# Substitutions at the interface of a minibinder and an M67 family metallopeptidase

The starting design was a 77-residue helical minibinder, modelled with its first and third helices lying against an M67 family metallopeptidase from unclassified Euryarchaeota.

Target sequence: MKEEPERDREASRPGDATSVQITKSVVEAIKRHGRETYPDEGCGFLLGPDATPRRIDEFRAARNIEAEDRDMRYRVDPAETLGLTKELSGSGREILGFYHSHPDHPARPSVTDLDRGFTWYTYVIVAVEKGRPVDLRAWSLDDRDGRRTFREVEIELV

Starting binder sequence: MKLSKKDRKIVAERLRKILVRKMETPEFKAMNQEEKEEKLGRMLNEFIDFLKQPLDEESVEKVRKEGEKIKKELLSQ

Backbone model:
Amino acid sequence: MKEEPERDREASRPGDATSVQITKSVVEAIKRHGRETYPDEGCGFLLGPDATPRRIDEFRAARNIEAEDRDMRYRVDPAETLGLTKELSGSGREILGFYHSHPDHPARPSVTDLDRGFTWYTYVIVAVEKGRPVDLRAWSLDDRDGRRTFREVEIELV
Amino acid sequence: MKLSKKDRKIVAERLRKILVRKMETPEFKAMNQEEKEEKLGRMLNEFIDFLKQPLDEESVEKVRKEGEKIKKELLSQ
């Protein structure tokens, strides 16, 4: 096994989020939701104050409205997103990202996740293997160099 | 679904906030003018695509027009 060269890493780049704060209660709620929706992909909204560093302190479950292959795909009803945006208007709180679960697959974004992403949001993915949450990771979509890629974001549990 | 005037304002404020936050990043600040225009244009299109399924075409067009005005204003600062 060989280590990667140190020169390839751009540590502490200003302006790009390298970590996100997530409360313990949100992590527990997300894991519970992923377990309860297994074997379908669960999904939901991640909320918090409009501030830097980004802190996710509230979870709102959403309905997966995908008609087919619900164990491999998810779709949040855009009307729910609009309704929540209206609810939060003027409150100092924002939709900061989305959660979804991967039943029997790693907590890593798929090609479908890449095509549907928006560079503003933090994406939290929970791997649920045989009905048990086993991994939880955060991601941000990066479109630098004209290519869309997910970059893992470190979770600071608060 | 049709957006009311009040709801269009809320949606436009959301878009503005998202764009401003992106413009504050060192990555964006390092872009030349053409790159800045292209980046904000992509984000506007992503935002519209994210919203358009519940909205009728008239509402989408109004949001897009407001989004273009916001983008132009922000790029001129």

All structures and outcomes described here were computed rather than measured, with each design judged on its predicted interface.

Along binder helix 1, Asp7, Arg14, Lys17 and Arg21 formed salt bridges with the target's Lys86, Glu94 and Asp50, while Ile18 rested on target Phe118 and Trp120. On helix 3, Lys39, Arg42 and Glu46 met the target loop bearing Asp143 and Arg148, and Phe50 and Pro54 lay against the target helix bearing Pro78 and Thr81. Each trial was compared with its parent, the best design up to that point.

1. Gln53→Leu replaced a helix 3 residue that hydrogen-bonded to target Arg75. Predicted affinity rose, and the variant became the parent. Leucine gave up the hydrogen bond and lay against target Pro78, whose nonpolar ring may have been the better partner in this background.

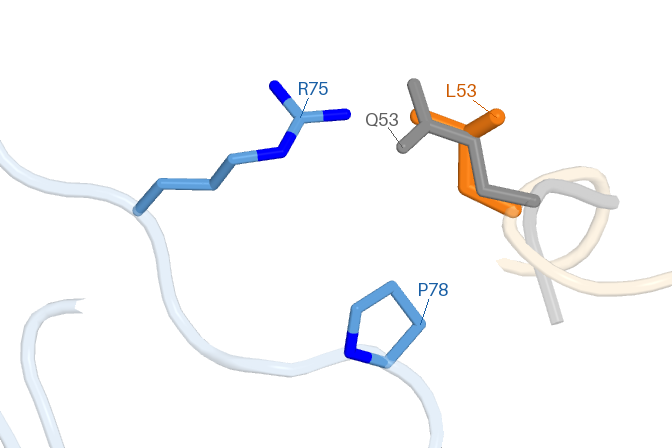
Gln53→Leu beside target Arg75 and Pro78, with the old side chain in gray, the new one in orange and target residues in blue. Only one of the repeated predictions is pictured each time, with dashes for its possible hydrogen bonds; the text goes by what most predictions agree on, which may be fewer bonds.

2. Glu46→Met removed a helix 3 carboxylate that, on the target, paired with Arg148, hydrogen-bonded to Thr119, touched Phe118 and lay near the like-charged Asp143. The variant was predicted to bind more weakly and was dropped. Methionine touched all of these residues and target Leu141, but packing apparently could not replace the polar bonds.

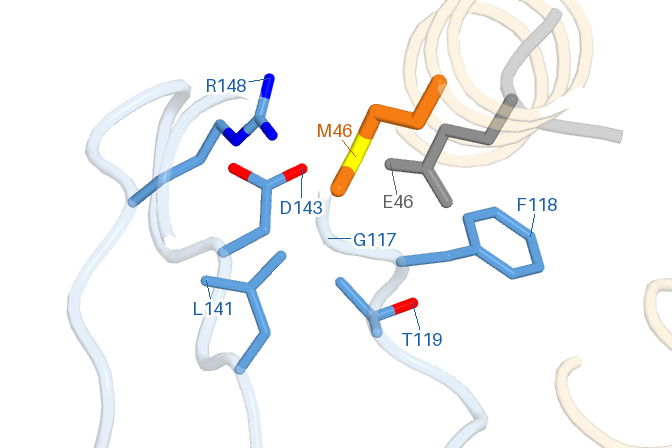
Glu46→Met among target Phe118, Thr119, Leu141, Asp143 and Arg148.

3. Glu46→Asp shortened the same partner of target Thr119 and Arg148 while preserving its charge. Predicted affinity fell, so glutamate stayed. Aspartate kept the salt bridge but lost the hydrogen bond to Thr119, suggesting that reach mattered as well as charge.

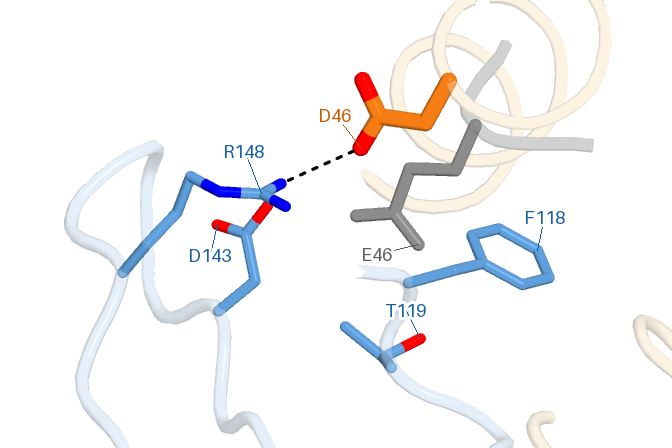
Glu46→Asp with target Phe118, Thr119, Asp143 and Arg148.

4. Ile18→Met altered the helix 1 residue resting on target Phe118 and Trp120. The substitution was predicted to be harmless but offered no gain and was not kept. Methionine added contact with target Tyr121 and a backbone hydrogen bond to Trp120, perhaps offset by its flexibility and by binder Arg21 leaving Trp120.

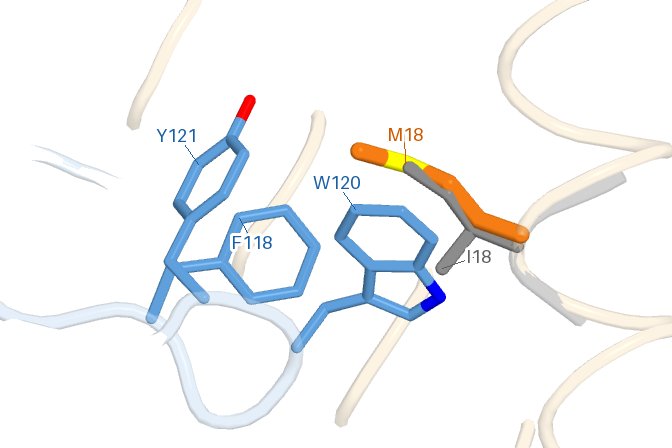
Ile18→Met against target Phe118, Trp120 and Tyr121.

5. Asp49→Gly removed a helix 3 side chain that had no lasting contact with the target. It was expected to enhance affinity and was carried forward. Glycine made no contact either, so any benefit was presumably indirect. Elsewhere, binder Glu27 paired with target Arg144, and binder Lys39 hydrogen-bonded to target Thr119.

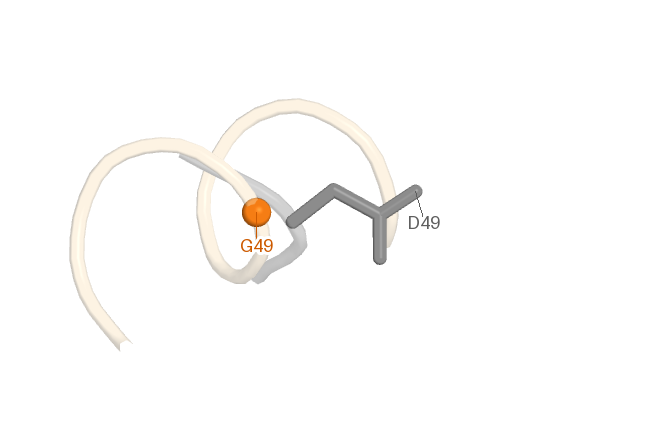
Asp49→Gly, with no target residue near enough to be drawn.

6. Leu55→Phe enlarged a binder loop residue that only grazed target Leu82. This was predicted to be harmful and was discarded. The ring settled on Leu82, but binder Glu27 lost its salt bridge to target Arg144. The local contacts did not explain the decline.

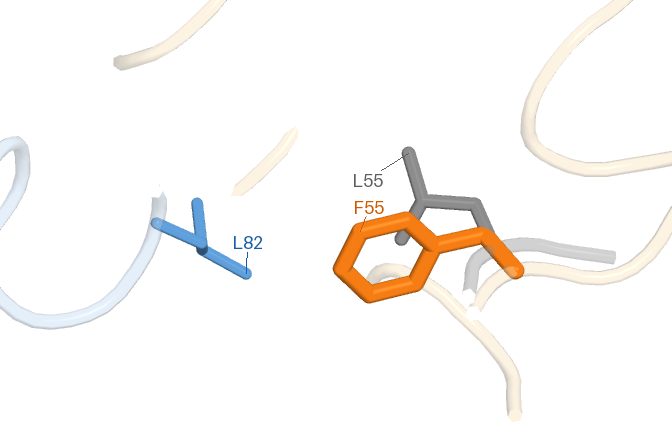
Leu55→Phe beside target Leu82.

7. Glu46→Gln put a neutral amide of similar size in place of the acid bonded to target Thr119 and Arg148. Predicted affinity fell sharply, and the parent stood. Glutamine hydrogen-bonded to target Asp143 but lost the bonds to Thr119 and Arg148, which seemingly outweighed any relief from charge repulsion.

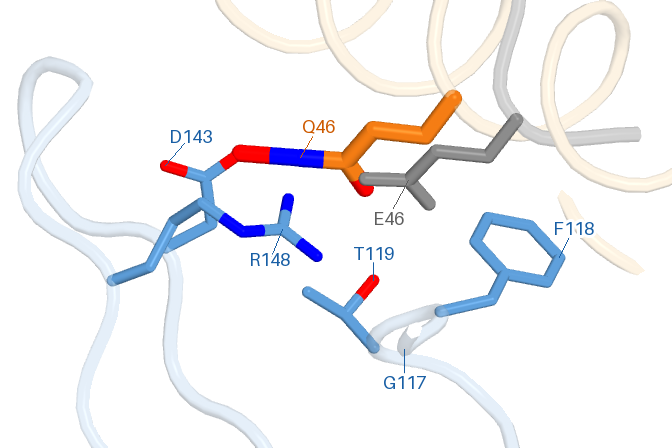
Glu46→Gln among target Phe118, Thr119, Asp143 and Arg148.

8. Val11→Leu lengthened a helix 1 residue that scarcely reached target Leu82. Predicted affinity was essentially unchanged, and valine was retained. Leucine did pack against Leu82, without evident benefit in this parent.

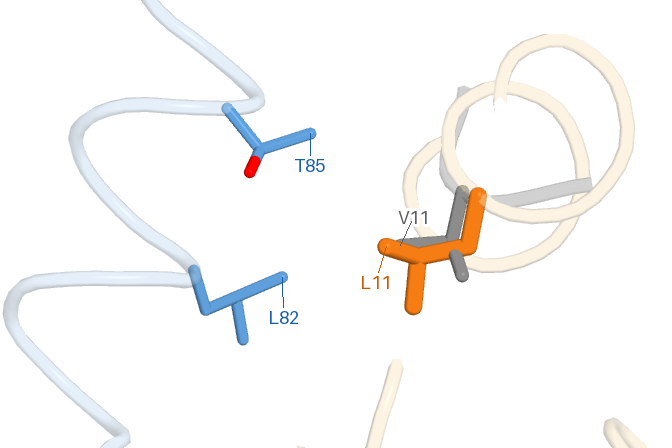
Val11→Leu near target Leu82 and Thr85.

9. Leu53→Gln restored the original residue where leucine lay on target Pro78. The variant was predicted to bind about as tightly as the parent, which kept leucine. The hydrogen bond to target Arg75 returned. With binder Gly49 present the two contacts seemed interchangeable, so leucine's earlier advantage probably depended on context.

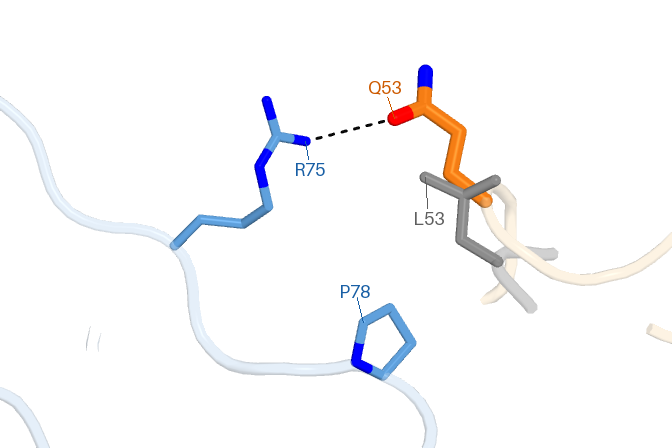
Leu53→Gln with target Arg75 and Pro78.

10. Ser4→Thr/Pro54→Val/Leu55→Ala changed a loop serine with no stable target contact, a helix 3 proline on target Pro78 and Ala79, and the loop leucine skimming target Leu82. The variant was predicted to bind more tightly, and all three substitutions were adopted. Val54 kept the proline's partners and added Leu82, while Thr4 and Ala55 stayed clear of the target and binder Leu3 and Phe50 lost some packing. Valine may have fitted the target helix better, but no substitution was tested alone.

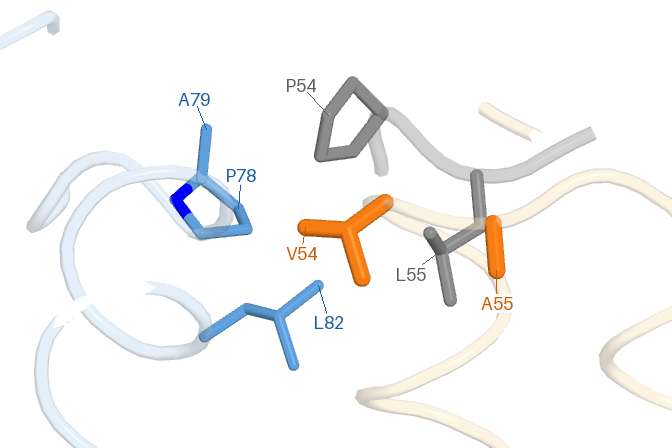
Pro54→Val/Leu55→Ala beside target Pro78, Ala79 and Leu82.

11. Lys39→Ala truncated a helix 3 residue paired with target Asp143. It was expected to reduce affinity and was rejected. Alanine no longer reached the target, so the missing salt bridge was the likely cause.

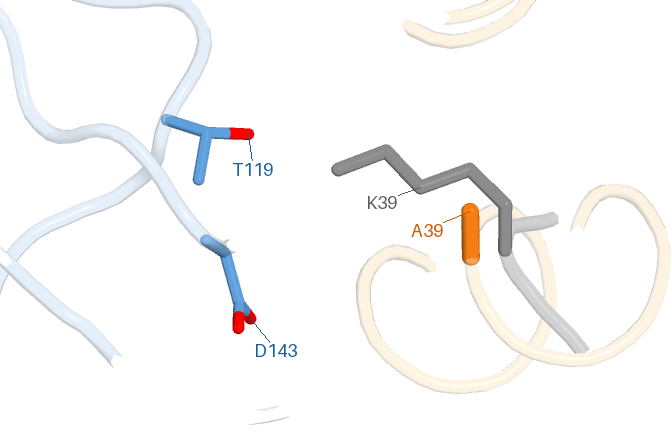
Lys39→Ala near target Thr119 and Asp143.

12. Asp7→Asn neutralized the helix 1 residue that lay against target Lys86 and formed a salt bridge with it. The variant was predicted to bind much more weakly and was set aside. Asparagine touched target Leu82 instead, suggesting that the charge pair had anchored this end of the helix.

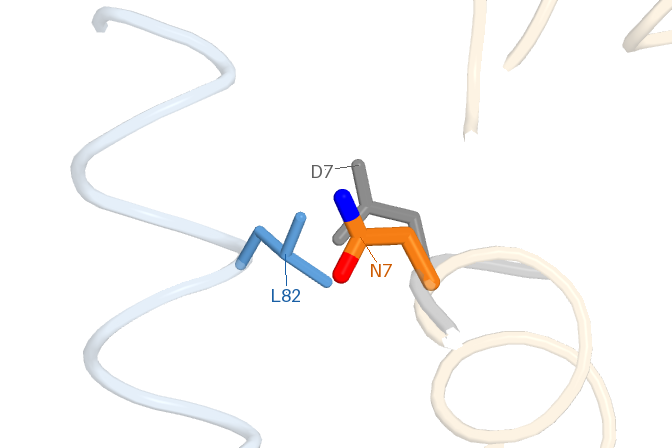
Asp7→Asn near target Leu82, with the old binder superimposed on the new pose.

13. Arg21→Lys/Arg42→Lys/Leu53→Ile involved both contacting helices. Arg21 had touched target Trp120 and bonded to both the side chain and backbone of target Asp50, Arg42 had paired with target Asp143, and Leu53 had rested on target Pro78. Predicted affinity fell steeply, and none was kept. The salt bridges and packing survived, but Lys21 lost the backbone hydrogen bond and Lys42 lay near the like-charged target Arg148. Either could have contributed, as could isoleucine's lower helix propensity.

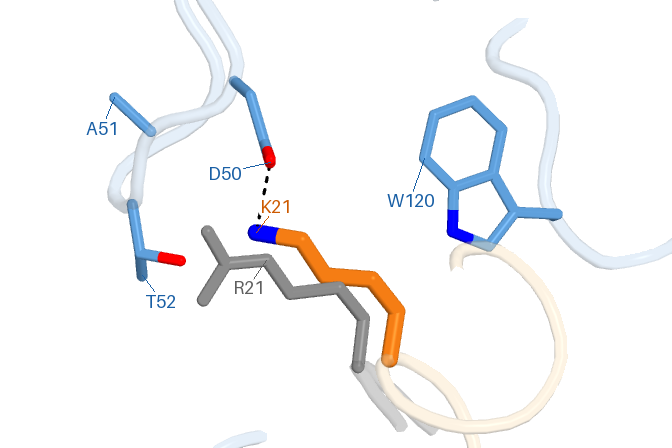
Arg21→Lys with target Asp50, Ala51, Thr52 and Trp120.

14. Val11→Leu was tried again, now in the parent carrying Thr4, Val54 and Ala55, where valine still only brushed target Leu82. Predicted affinity rose greatly, and the variant became the parent. Leucine again packed against Leu82. Binder Arg14 also gained packing with target Glu94, and binder Glu46 with target Thr119 and Trp120, although binder Ile10, Arg14 and Arg21 lost other contacts. The contrast with trial 8 suggested that the intervening substitutions had let leucine seat the helices more favorably.

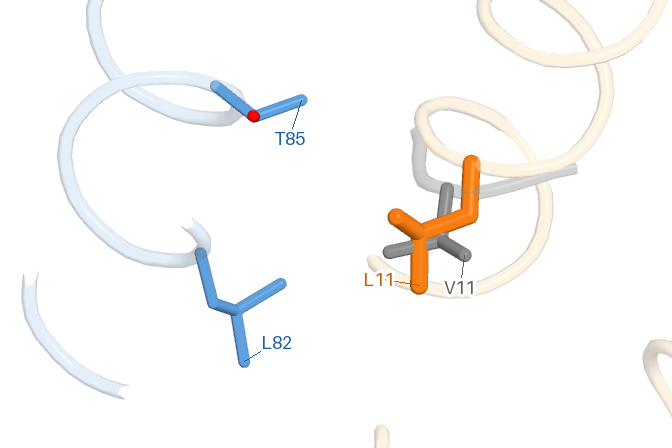
Val11→Leu beside target Leu82 and Thr85.

15. Ile18→Phe introduced an aromatic ring where helix 1 touched target Trp120. It was predicted to be very harmful, and isoleucine remained. The ring reached target Tyr121 as well, but binder Arg21 lost its hydrogen bond to the backbone of target Asp50, and binder Lys39 its salt bridge to target Asp143. Unlike flexible methionine, the rigid ring may have displaced other parts of the interface.

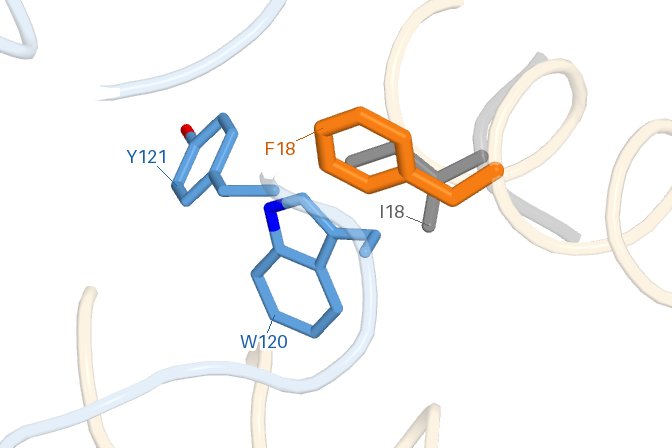
Ile18→Phe against target Trp120 and Tyr121.

16. Lys17→Leu/Phe47→Tyr/Phe50→Val replaced a helix 1 lysine paired with target Asp50 and two helix 3 rings, the first on target Trp120 and the second on target Pro78, Thr81, Leu82 and Phe118. The combination was expected to reduce affinity greatly and was discarded. Leu17 lay against target Asp50 and Glu94 with no charge to offer, while Tyr47 and Val50 hardly met the target. Lost aromatic packing and the lost salt bridge were both plausible causes, and could not be separated.

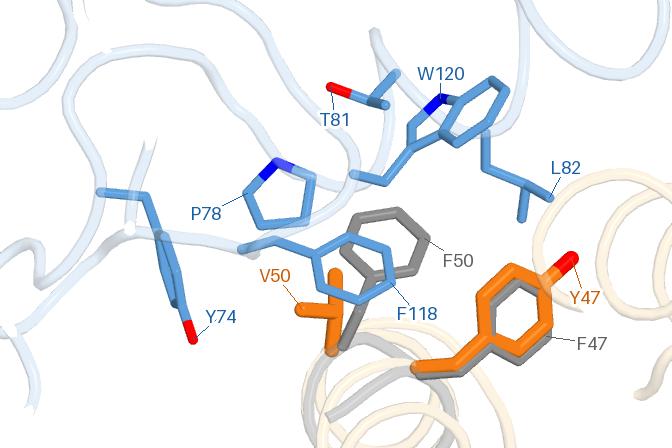
Phe47→Tyr/Phe50→Val with target Pro78, Thr81, Leu82, Phe118 and Trp120.

17. Leu11→Ala cut back the helix 1 side chain resting on target Leu82. The variant was predicted to bind far more weakly, so leucine was kept. Alanine made no lasting contact, the binder shifted, and its Arg14 and Glu46 lost the packing gained in trial 14. This supported the inference that Leu11 helped to position the wider interface.

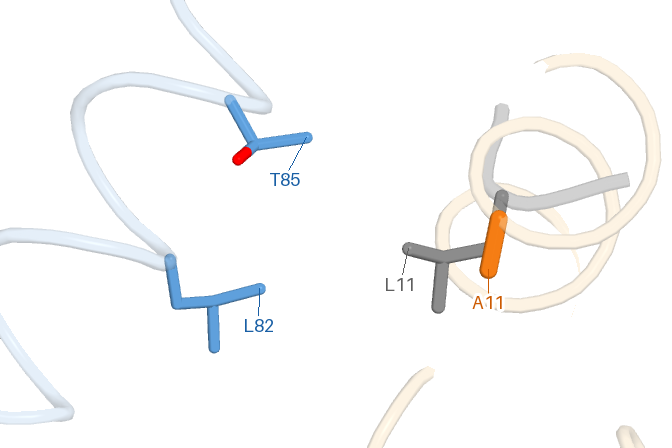
Leu11→Ala near target Leu82 and Thr85.

The best design was that of trial 14, carrying Ser4→Thr/Val11→Leu/Asp49→Gly/Gln53→Leu/Pro54→Val/Leu55→Ala. It was predicted to bind far more tightly than the starting design, and its interface was modelled with confidence.

Final binder sequence: MKLTKKDRKILAERLRKILVRKMETPEFKAMNQEEKEEKLGRMLNEFIGFLKLVADEESVEKVRKEGEKIKKELLSQ

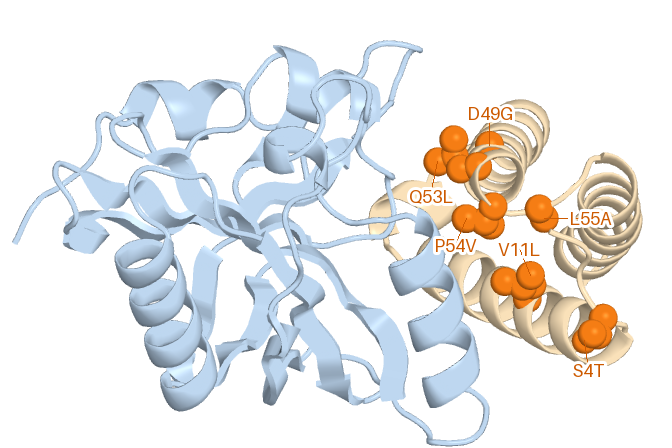
The final complex, with the target in pale blue, the binder in pale orange and side chains that differ from the start as orange spheres.

Overall, the predictions favored a nonpolar center flanked by matched charges. Binder Leu11, Phe50 and Val54 gathered around target Leu82, while binder Ile18 and Phe47 covered target Trp120. Position 11 favored leucine, though only once Thr4, Val54 and Ala55 were present. Position 18 accepted isoleucine or methionine, and position 53 accepted leucine or, alongside Gly49, glutamine.

Among the binder's charges, the predictions favored Asp7 opposite target Lys86, Lys39 opposite target Asp143, and Glu46, which reached both target Thr119 and Arg148. Support for retaining binder Lys17, Arg21, Arg42, Phe47 and Phe50 came only from combined substitutions. The predictions argued against removing the charge at position 7, 39 or 46, shortening the side chain at 11 or 46, and placing phenylalanine at 18 or 55, even where a substitution added local packing.